Scientist: How does a nanobody grip a site that mixes an oily helix face with charged loops and a short strand? The target is a DUF2849 domain-containing protein from Paracoccaceae.

Its sequence is: MSRKFIPGVISANDLREGHVVYMNDAGRWVLRLSDAAYLDDPVIAEMWLSIANAQTDRVVGAYLAPATLGPNGPEPAHFREAFRASGPSIEIPGS

The starting nanobody is: DVQLVESGGGLVQPGGSLRLSCAASESSFSLYMMAWYRQGPGEQRELVAVITRDGIARYADSVKGRFTISRDNAKNMVYLLMSNLRPEDTAVYYCNRNSRPPWGQGTQVTVSS

Here is the predicted structure of the unmutated complex.
């Protein structure tokens, strides 16, 4: 049974350093969710995810992370997704 | 901002062929995945084909085996070769980068006897 498509961004972890990365519109890995390509078409998302997962010497665990599109780019839909976007190198005050 | 100009549409008989062109004004065009979309009468815009910067293509099931997307990065061009056209392919065809506004005016393809 097919799952309903949920728009998002491609996220993975850097192979060497382990921090969270996102794929942008140019197919490059960036650190900020807001700079990621927002993918709202399942064919485009599938192609980019296939490309991302083929980069086994660069990243690990590529997947389509749910997101919403805000005025400054993709945004986390919930605090759990925001926590992932902050990464291990960023401390969230009072968390 | 990227400006995209679609051309090559027209009236064609069933079974015929057309080649659509998409010209991009941005010099960084070669860095992006590009796609063709279409919108038929009373329908929502739908993806037809997509091509990576390195030329890897994927297609909607309805056009597989009949349409070919290609690109010429030196000329900032994307093409859609449409073969064995059917009346249901009648639509306005658009090129775009990841379904991002603004959209061009598109190019009309009409398949009719």

Colleague: It has to cover nonpolar side chains while accommodating the charges around them. All structures and binding outcomes here are computed, not measured, and numbering is sequential along each chain, with no antibody scheme.

At the start, the binder's Met33, Leu47, Val50 and Arg58 lie against the helix, among them covering the target's Val43, Ile44, Met47 and Trp48. The binder's Tyr32 rests on target Asp25, and its Asn98 hydrogen-bonds to the backbone of target Tyr38. Each candidate is compared with the parent sequence, meaning the best design up to that point.

Scientist: What does R97I do in CDR3?

Colleague: Predicted binding is reduced, so the parent sequence stays. The binder's Arg97 has no steady contact with the target, yet with isoleucine there the complex cannot be placed with confidence. The contacts don't explain this.

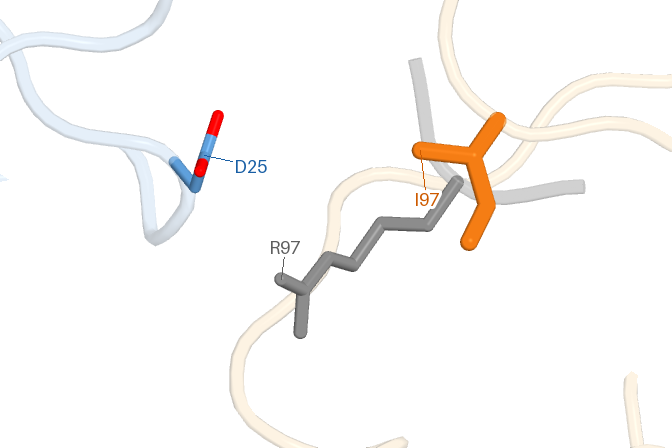
R97I near target Asp25, with the old side chain in gray, the new one in orange and the target in blue. Each close-up shows one of several predicted models, with close polar atoms joined by dashes; the text counts only contacts that most of the models share.

Scientist: And R53V, in CDR2?

Colleague: It is predicted to bind better and becomes the parent sequence. The binder's Arg53 only grazes target Ala26, whereas valine packs against it and forms a backbone-to-backbone hydrogen bond with it. The pose shifts: binder Met33 gains a backbone bond to target Asp25 and packs on Ala26 and Gly27, while binder Leu47 leaves target Asp41. Removing a long, positive side chain near the target's Arg28 may let the two backbones approach.

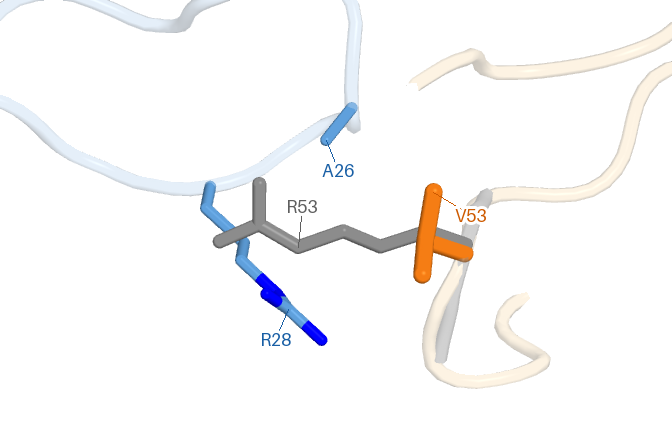
R53V beside target Ala26 and Arg28, with the old binder laid onto the new pose.

Scientist: How does Y32W+T52K fare?

Colleague: Predicted binding is sharply reduced, and neither change is kept. In the parent sequence, Tyr32 in CDR1 lies on target Asp25, and Thr52 in CDR2 fits against target Gly27 and Ile51. The candidate has no reliable pose. Both replacements are larger, so crowding is plausible, but either could be responsible.

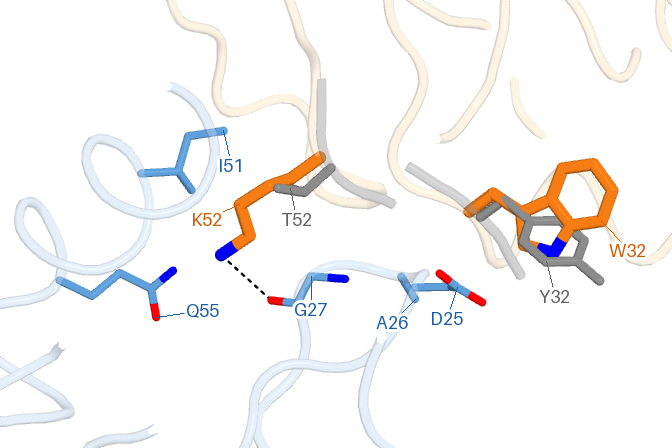
Y32W+T52K with target Asp25, Ala26, Gly27, Ile51 and Gln55.

Scientist: What about V53P?

Colleague: That candidate is predicted to bind worse, so valine stays. Proline loses the backbone bond and packing with target Ala26 and merely brushes Trp48. In the shifted pose, binder Met33 trades target Ala26 and Gly27 for Ile44, and binder Leu47 leaves Met47, although binder Arg97 gains a salt bridge to Asp25. Proline has no amide hydrogen and restricts the backbone, either of which could upset the pairing.

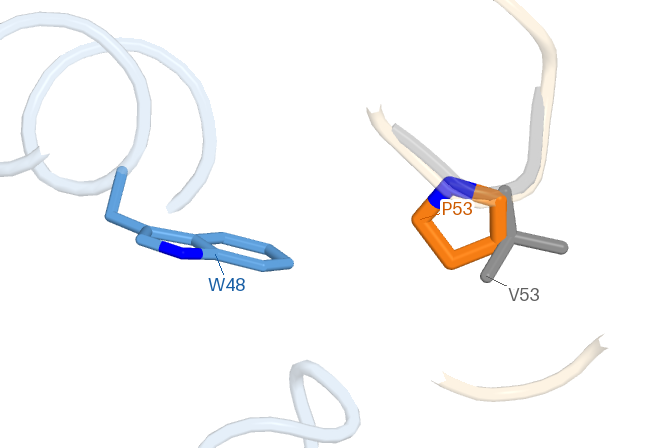
V53P near target Trp48, with the old binder laid onto the new pose.

Scientist: What happens with V53T+R58K, both in CDR2?

Colleague: Predicted binding is greatly reduced, and the pair is dropped. Threonine is shaped like valine but is more polar, and it holds no steady target contact. The binder's Arg58 packs on target Met47, Ser50 and Ile51 and hydrogen-bonds to Ser50, while lysine retains only Met47. Binder Met33 also loses target Ala26, and binder Asp54 loses its salt bridge to target Arg28. The blame can't be divided between the changes.

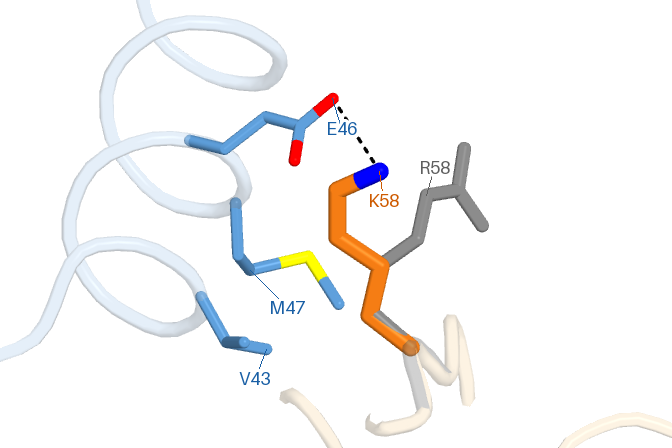
The R58K change, with the old binder laid onto the new pose, near target Val43, Glu46 and Met47.

Scientist: And R58A?

Colleague: Predicted binding is greatly improved, making this the new parent sequence. Alanine gives up arginine's hydrogen bond and, in this model, touches only target Ile51, while binder Asp54 gains packing on target Arg28. Perhaps a bulky, charged side chain costs more against this largely nonpolar helix than its contacts repay, and a methyl group lets CDR2 settle.

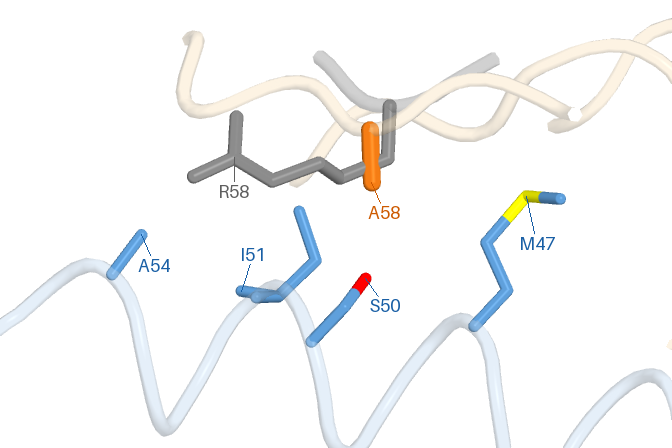
R58A facing target Met47, Ser50, Ile51 and Ala54.

Scientist: What comes of I56L+S99K?

Colleague: This candidate is predicted to bind better, and both changes enter the parent sequence. In CDR2, leucine packs on target Ile51 and Gln55 just as isoleucine does. In CDR3, serine hardly reaches target Ile44, but lysine packs on it and forms a salt bridge with target Asp41. Binder Asn98 also gains packing on target Trp48. Lysine's hydrocarbon stem and charged tip suit an oily patch beside an acid, though its contribution isn't separated from leucine's.

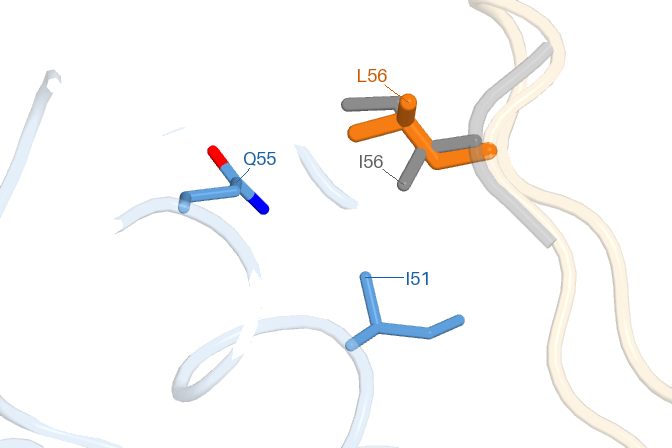
The I56L change beside target Ile51 and Gln55.

Scientist: How about D54I, in CDR2?

Colleague: It is predicted to bind much worse, so aspartate stays. The binder's Asp54 packs against target Arg28 and forms a salt bridge with it. Isoleucine makes only glancing contact and offers no opposite charge, which probably costs more than binder Met33 recovers through new packing on target Asp25.

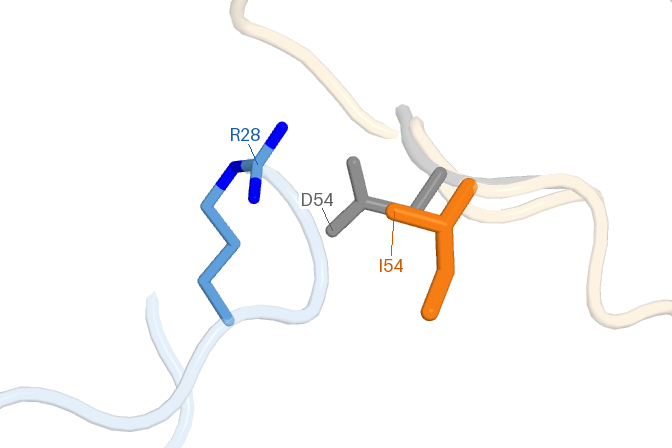
D54I beside target Arg28.

Scientist: What does Y32G+A58R give?

Colleague: Predicted binding is strongly reduced, and the parent sequence stands. Glycine loses tyrosine's packing on target Asp25 and just skims Ala26. Binder Ala58, now against target Met47 and Ile51, gives way to an arginine that adds packing and a hydrogen bond with Ser50.

Elsewhere, binder Met33 moves its backbone bond from target Asp25 to Ala26, Val53 loses its bond to Ala26, and Thr52 leaves Gly27. The binder gains a hydrogen bond from Asn98 to target Asp25 and a salt bridge from Lys99 to target Asp40, evidently without compensating. The outcome fits the earlier preference for alanine at 58, but glycine may contribute too.

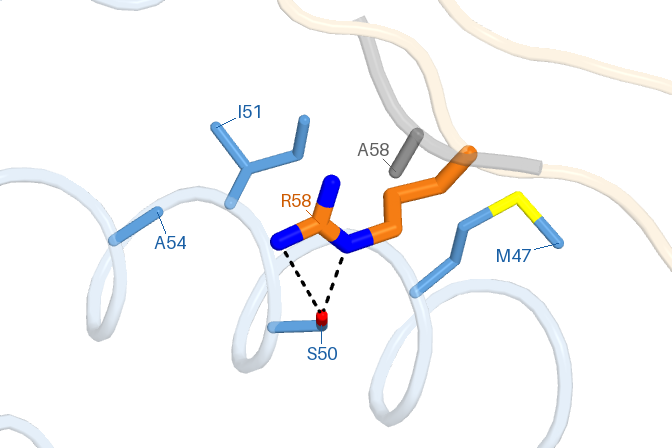
The A58R change facing target Met47, Ser50, Ile51 and Ala54.

Scientist: And N98S, in CDR3?

Colleague: Predicted binding is essentially unchanged, so asparagine remains. Serine gives up the hydrogen bond to the backbone of target Tyr38 and the packing on Trp48, leaving a faint contact with Ile44. Those interactions seem to add little overall.

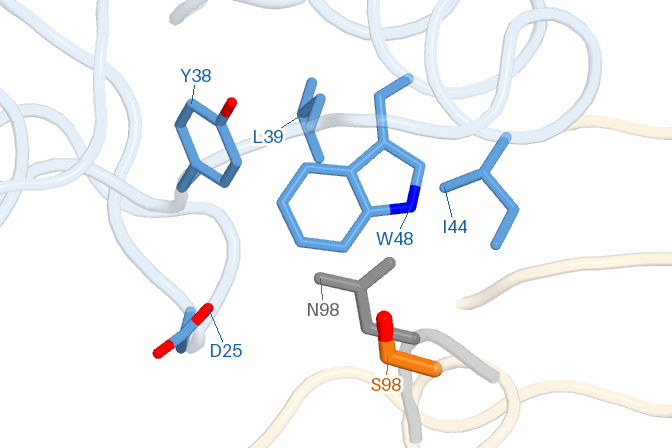
N98S among target Asp25, Tyr38, Leu39, Ile44 and Trp48.

Scientist: What about Y32L?

Colleague: It is predicted to bind about as well as the parent sequence, which keeps tyrosine. The ring packs on target Asp25, whereas leucine only brushes Asp25 and Ala26. An aromatic side chain therefore appears unnecessary here.

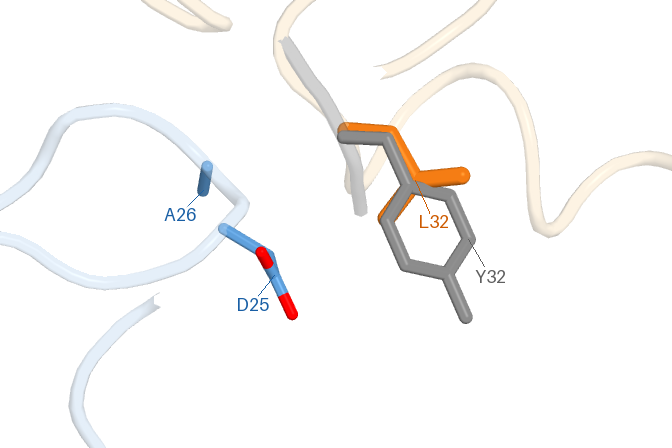
Y32L beside target Asp25 and Ala26.

Scientist: What does L31M do, next door in CDR1?

Colleague: Predicted binding stays about level, and the change isn't adopted. Leucine and the more flexible methionine both barely reach target Asp25 and Ala26, so there is little packing to alter.

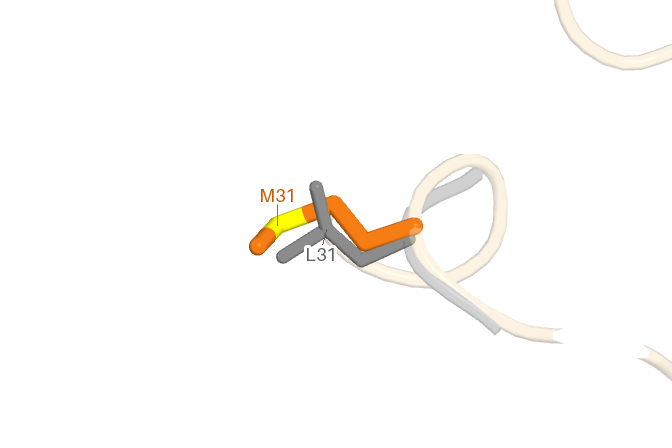
L31M, with no target residue close enough to be drawn.

Scientist: And L31F?

Colleague: Predicted binding is effectively unchanged, so leucine stays. Phenylalanine has the same marginal contact with target Asp25 and Ala26. The position seems too peripheral for a larger nonpolar group to matter.

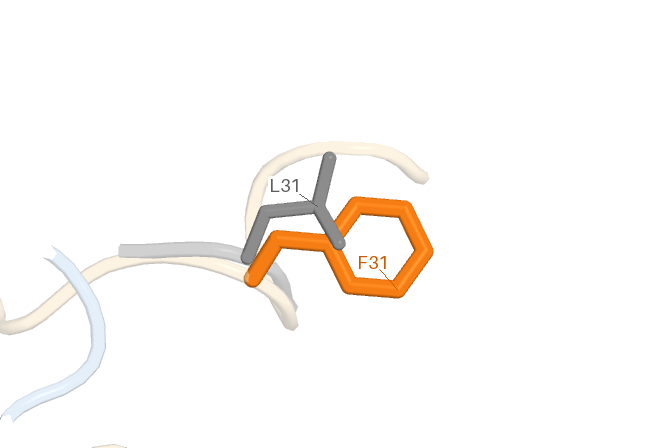
L31F, with no target residue near enough to appear.

Scientist: How does D54N fare?

Colleague: It is predicted to bind far worse and is set aside. Asparagine is nearly aspartate's size but neutral, and it loses both the salt bridge and the packing with target Arg28. Binder Tyr32 also comes off target Asp25. Since polar and nonpolar neutral replacements both do poorly, the negative charge is probably what counts.

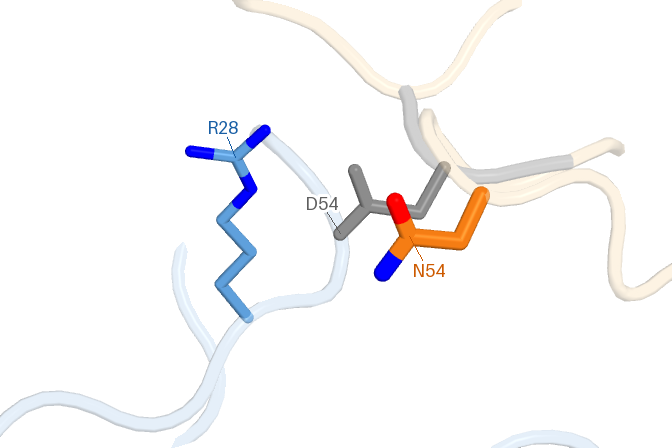
D54N next to target Arg28.

Scientist: What happens with A58V+N98P?

Colleague: Predicted binding is reduced by a wide margin, so neither is carried forward. Valine packs on target Ser50 and Ile51, in place of alanine's Met47 and Ile51. Proline keeps target Trp48 but lacks the hydrogen bond to Tyr38. Binder Met33 gains target Ile51, while Leu47 loses target Val43 and Lys99 loses its salt bridge to Asp41. Serine at 98 loses the Tyr38 bond harmlessly, so valine's bulk or proline's rigidity is a likelier cause.

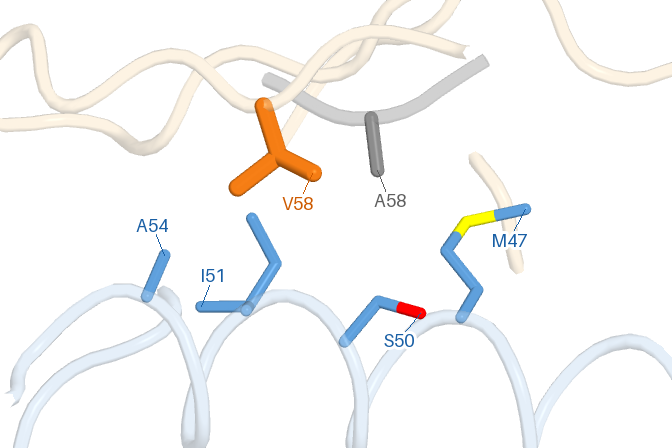
The A58V change against target Met47, Ser50, Ile51 and Ala54.

Scientist: And V53Y?

Colleague: Predicted binding is about the same, and valine is retained. Tyrosine preserves the backbone bond to target Ala26 and the packing on Ala26 and Arg28, and adds Gly27. Binder Asp54 switches its salt bridge from target Arg28 to the target's own Arg58. There is evidently room for a ring, and the backbone pairing may matter more than side-chain size.

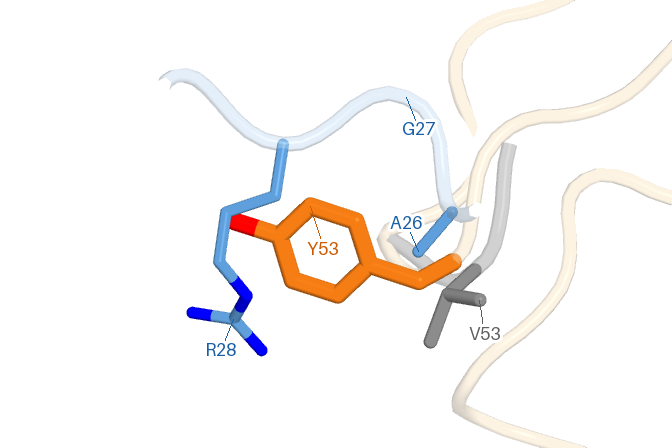
V53Y along target Ala26, Gly27 and Arg28.

Scientist: What about V50S, in CDR2?

Colleague: The candidate is predicted to bind similarly, so the parent sequence holds. Serine packs on target Met47 as valine does, suggesting that a small polar group is tolerated. Binder Asn98 loses its bond to target Tyr38 without evident cost.

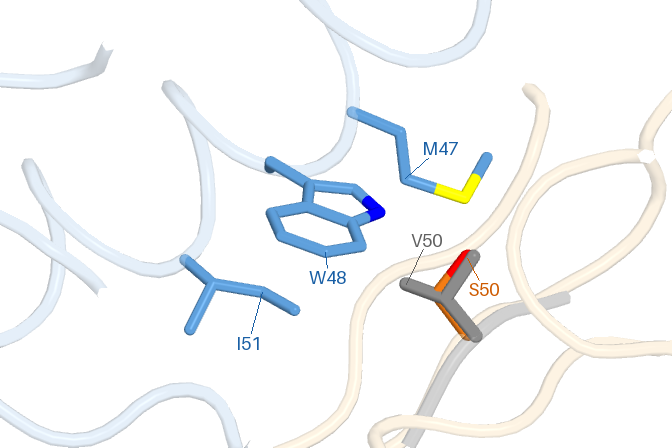
V50S near target Met47, Trp48 and Ile51.

Scientist: And M33I, in CDR1?

Colleague: Predicted binding is practically unchanged, and methionine stays. Isoleucine keeps the backbone bond to target Asp25 and the packing on Ala26, Gly27 and Trp48, so either nonpolar side chain seems to serve. Again binder Asn98 lets go of target Tyr38.

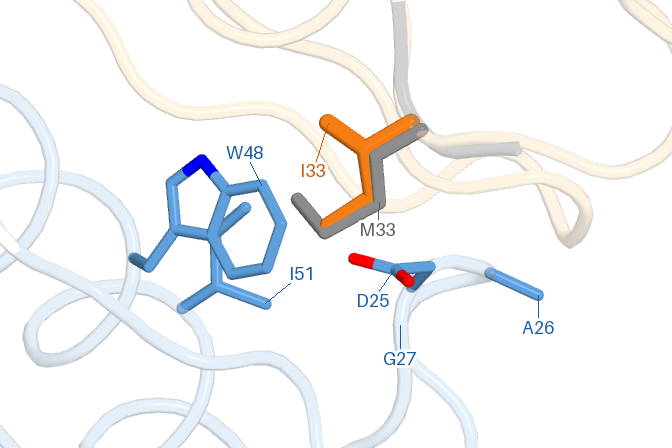
M33I among target Asp25, Ala26, Gly27, Trp48 and Ile51.

Scientist: Which design comes out best overall?

Colleague: The one carrying R53V+I56L+R58A+S99K. It is predicted to bind far better than the starting nanobody, with a confidently modelled interface.

Its sequence is: DVQLVESGGGLVQPGGSLRLSCAASESSFSLYMMAWYRQGPGEQRELVAVITVDGLAAYADSVKGRFTISRDNAKNMVYLLMSNLRPEDTAVYYCNRNKRPPWGQGTQVTVSS

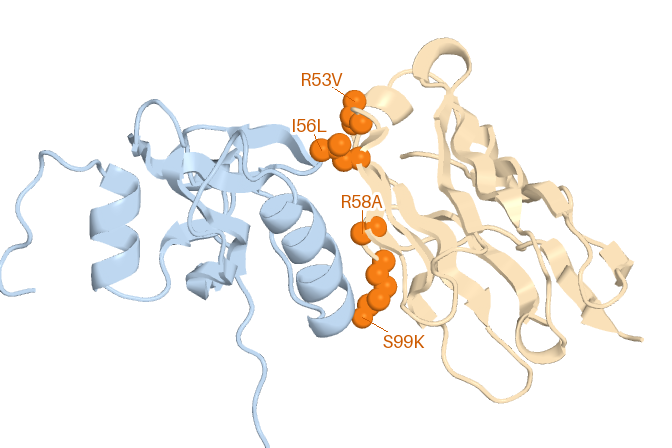
The whole final complex, with the target in pale blue, the binder in pale orange and the side chains that differ from the start as orange spheres.

Scientist: So what does this target want from a binder?

Colleague: The predictions favor backbone pairing of binder positions 33 and 53 with target Asp25 and Ala26, with methionine or isoleucine at 33 and valine or tyrosine at 53. They favor aspartate at binder 54, within reach of a target arginine, and a small alanine at binder 58 against target Met47 and Ile51. Binder Leu47, Thr52 and Leu56 extend the packing along the helix, and Lys99 meets target Asp41 and Ile44, although Leu56 and Lys99 are supported only as a pair.

Binder positions 31, 32, 50 and 98 each tolerate at least one replacement. The predictions argue against arginine or proline at 53, a neutral residue at 54, arginine at 58, and isoleucine in place of Arg97. Lysine or valine at 58, lysine at 52, threonine at 53, tryptophan or glycine at 32, and proline at 98 also warrant caution, but each fares poorly only in the company of another change.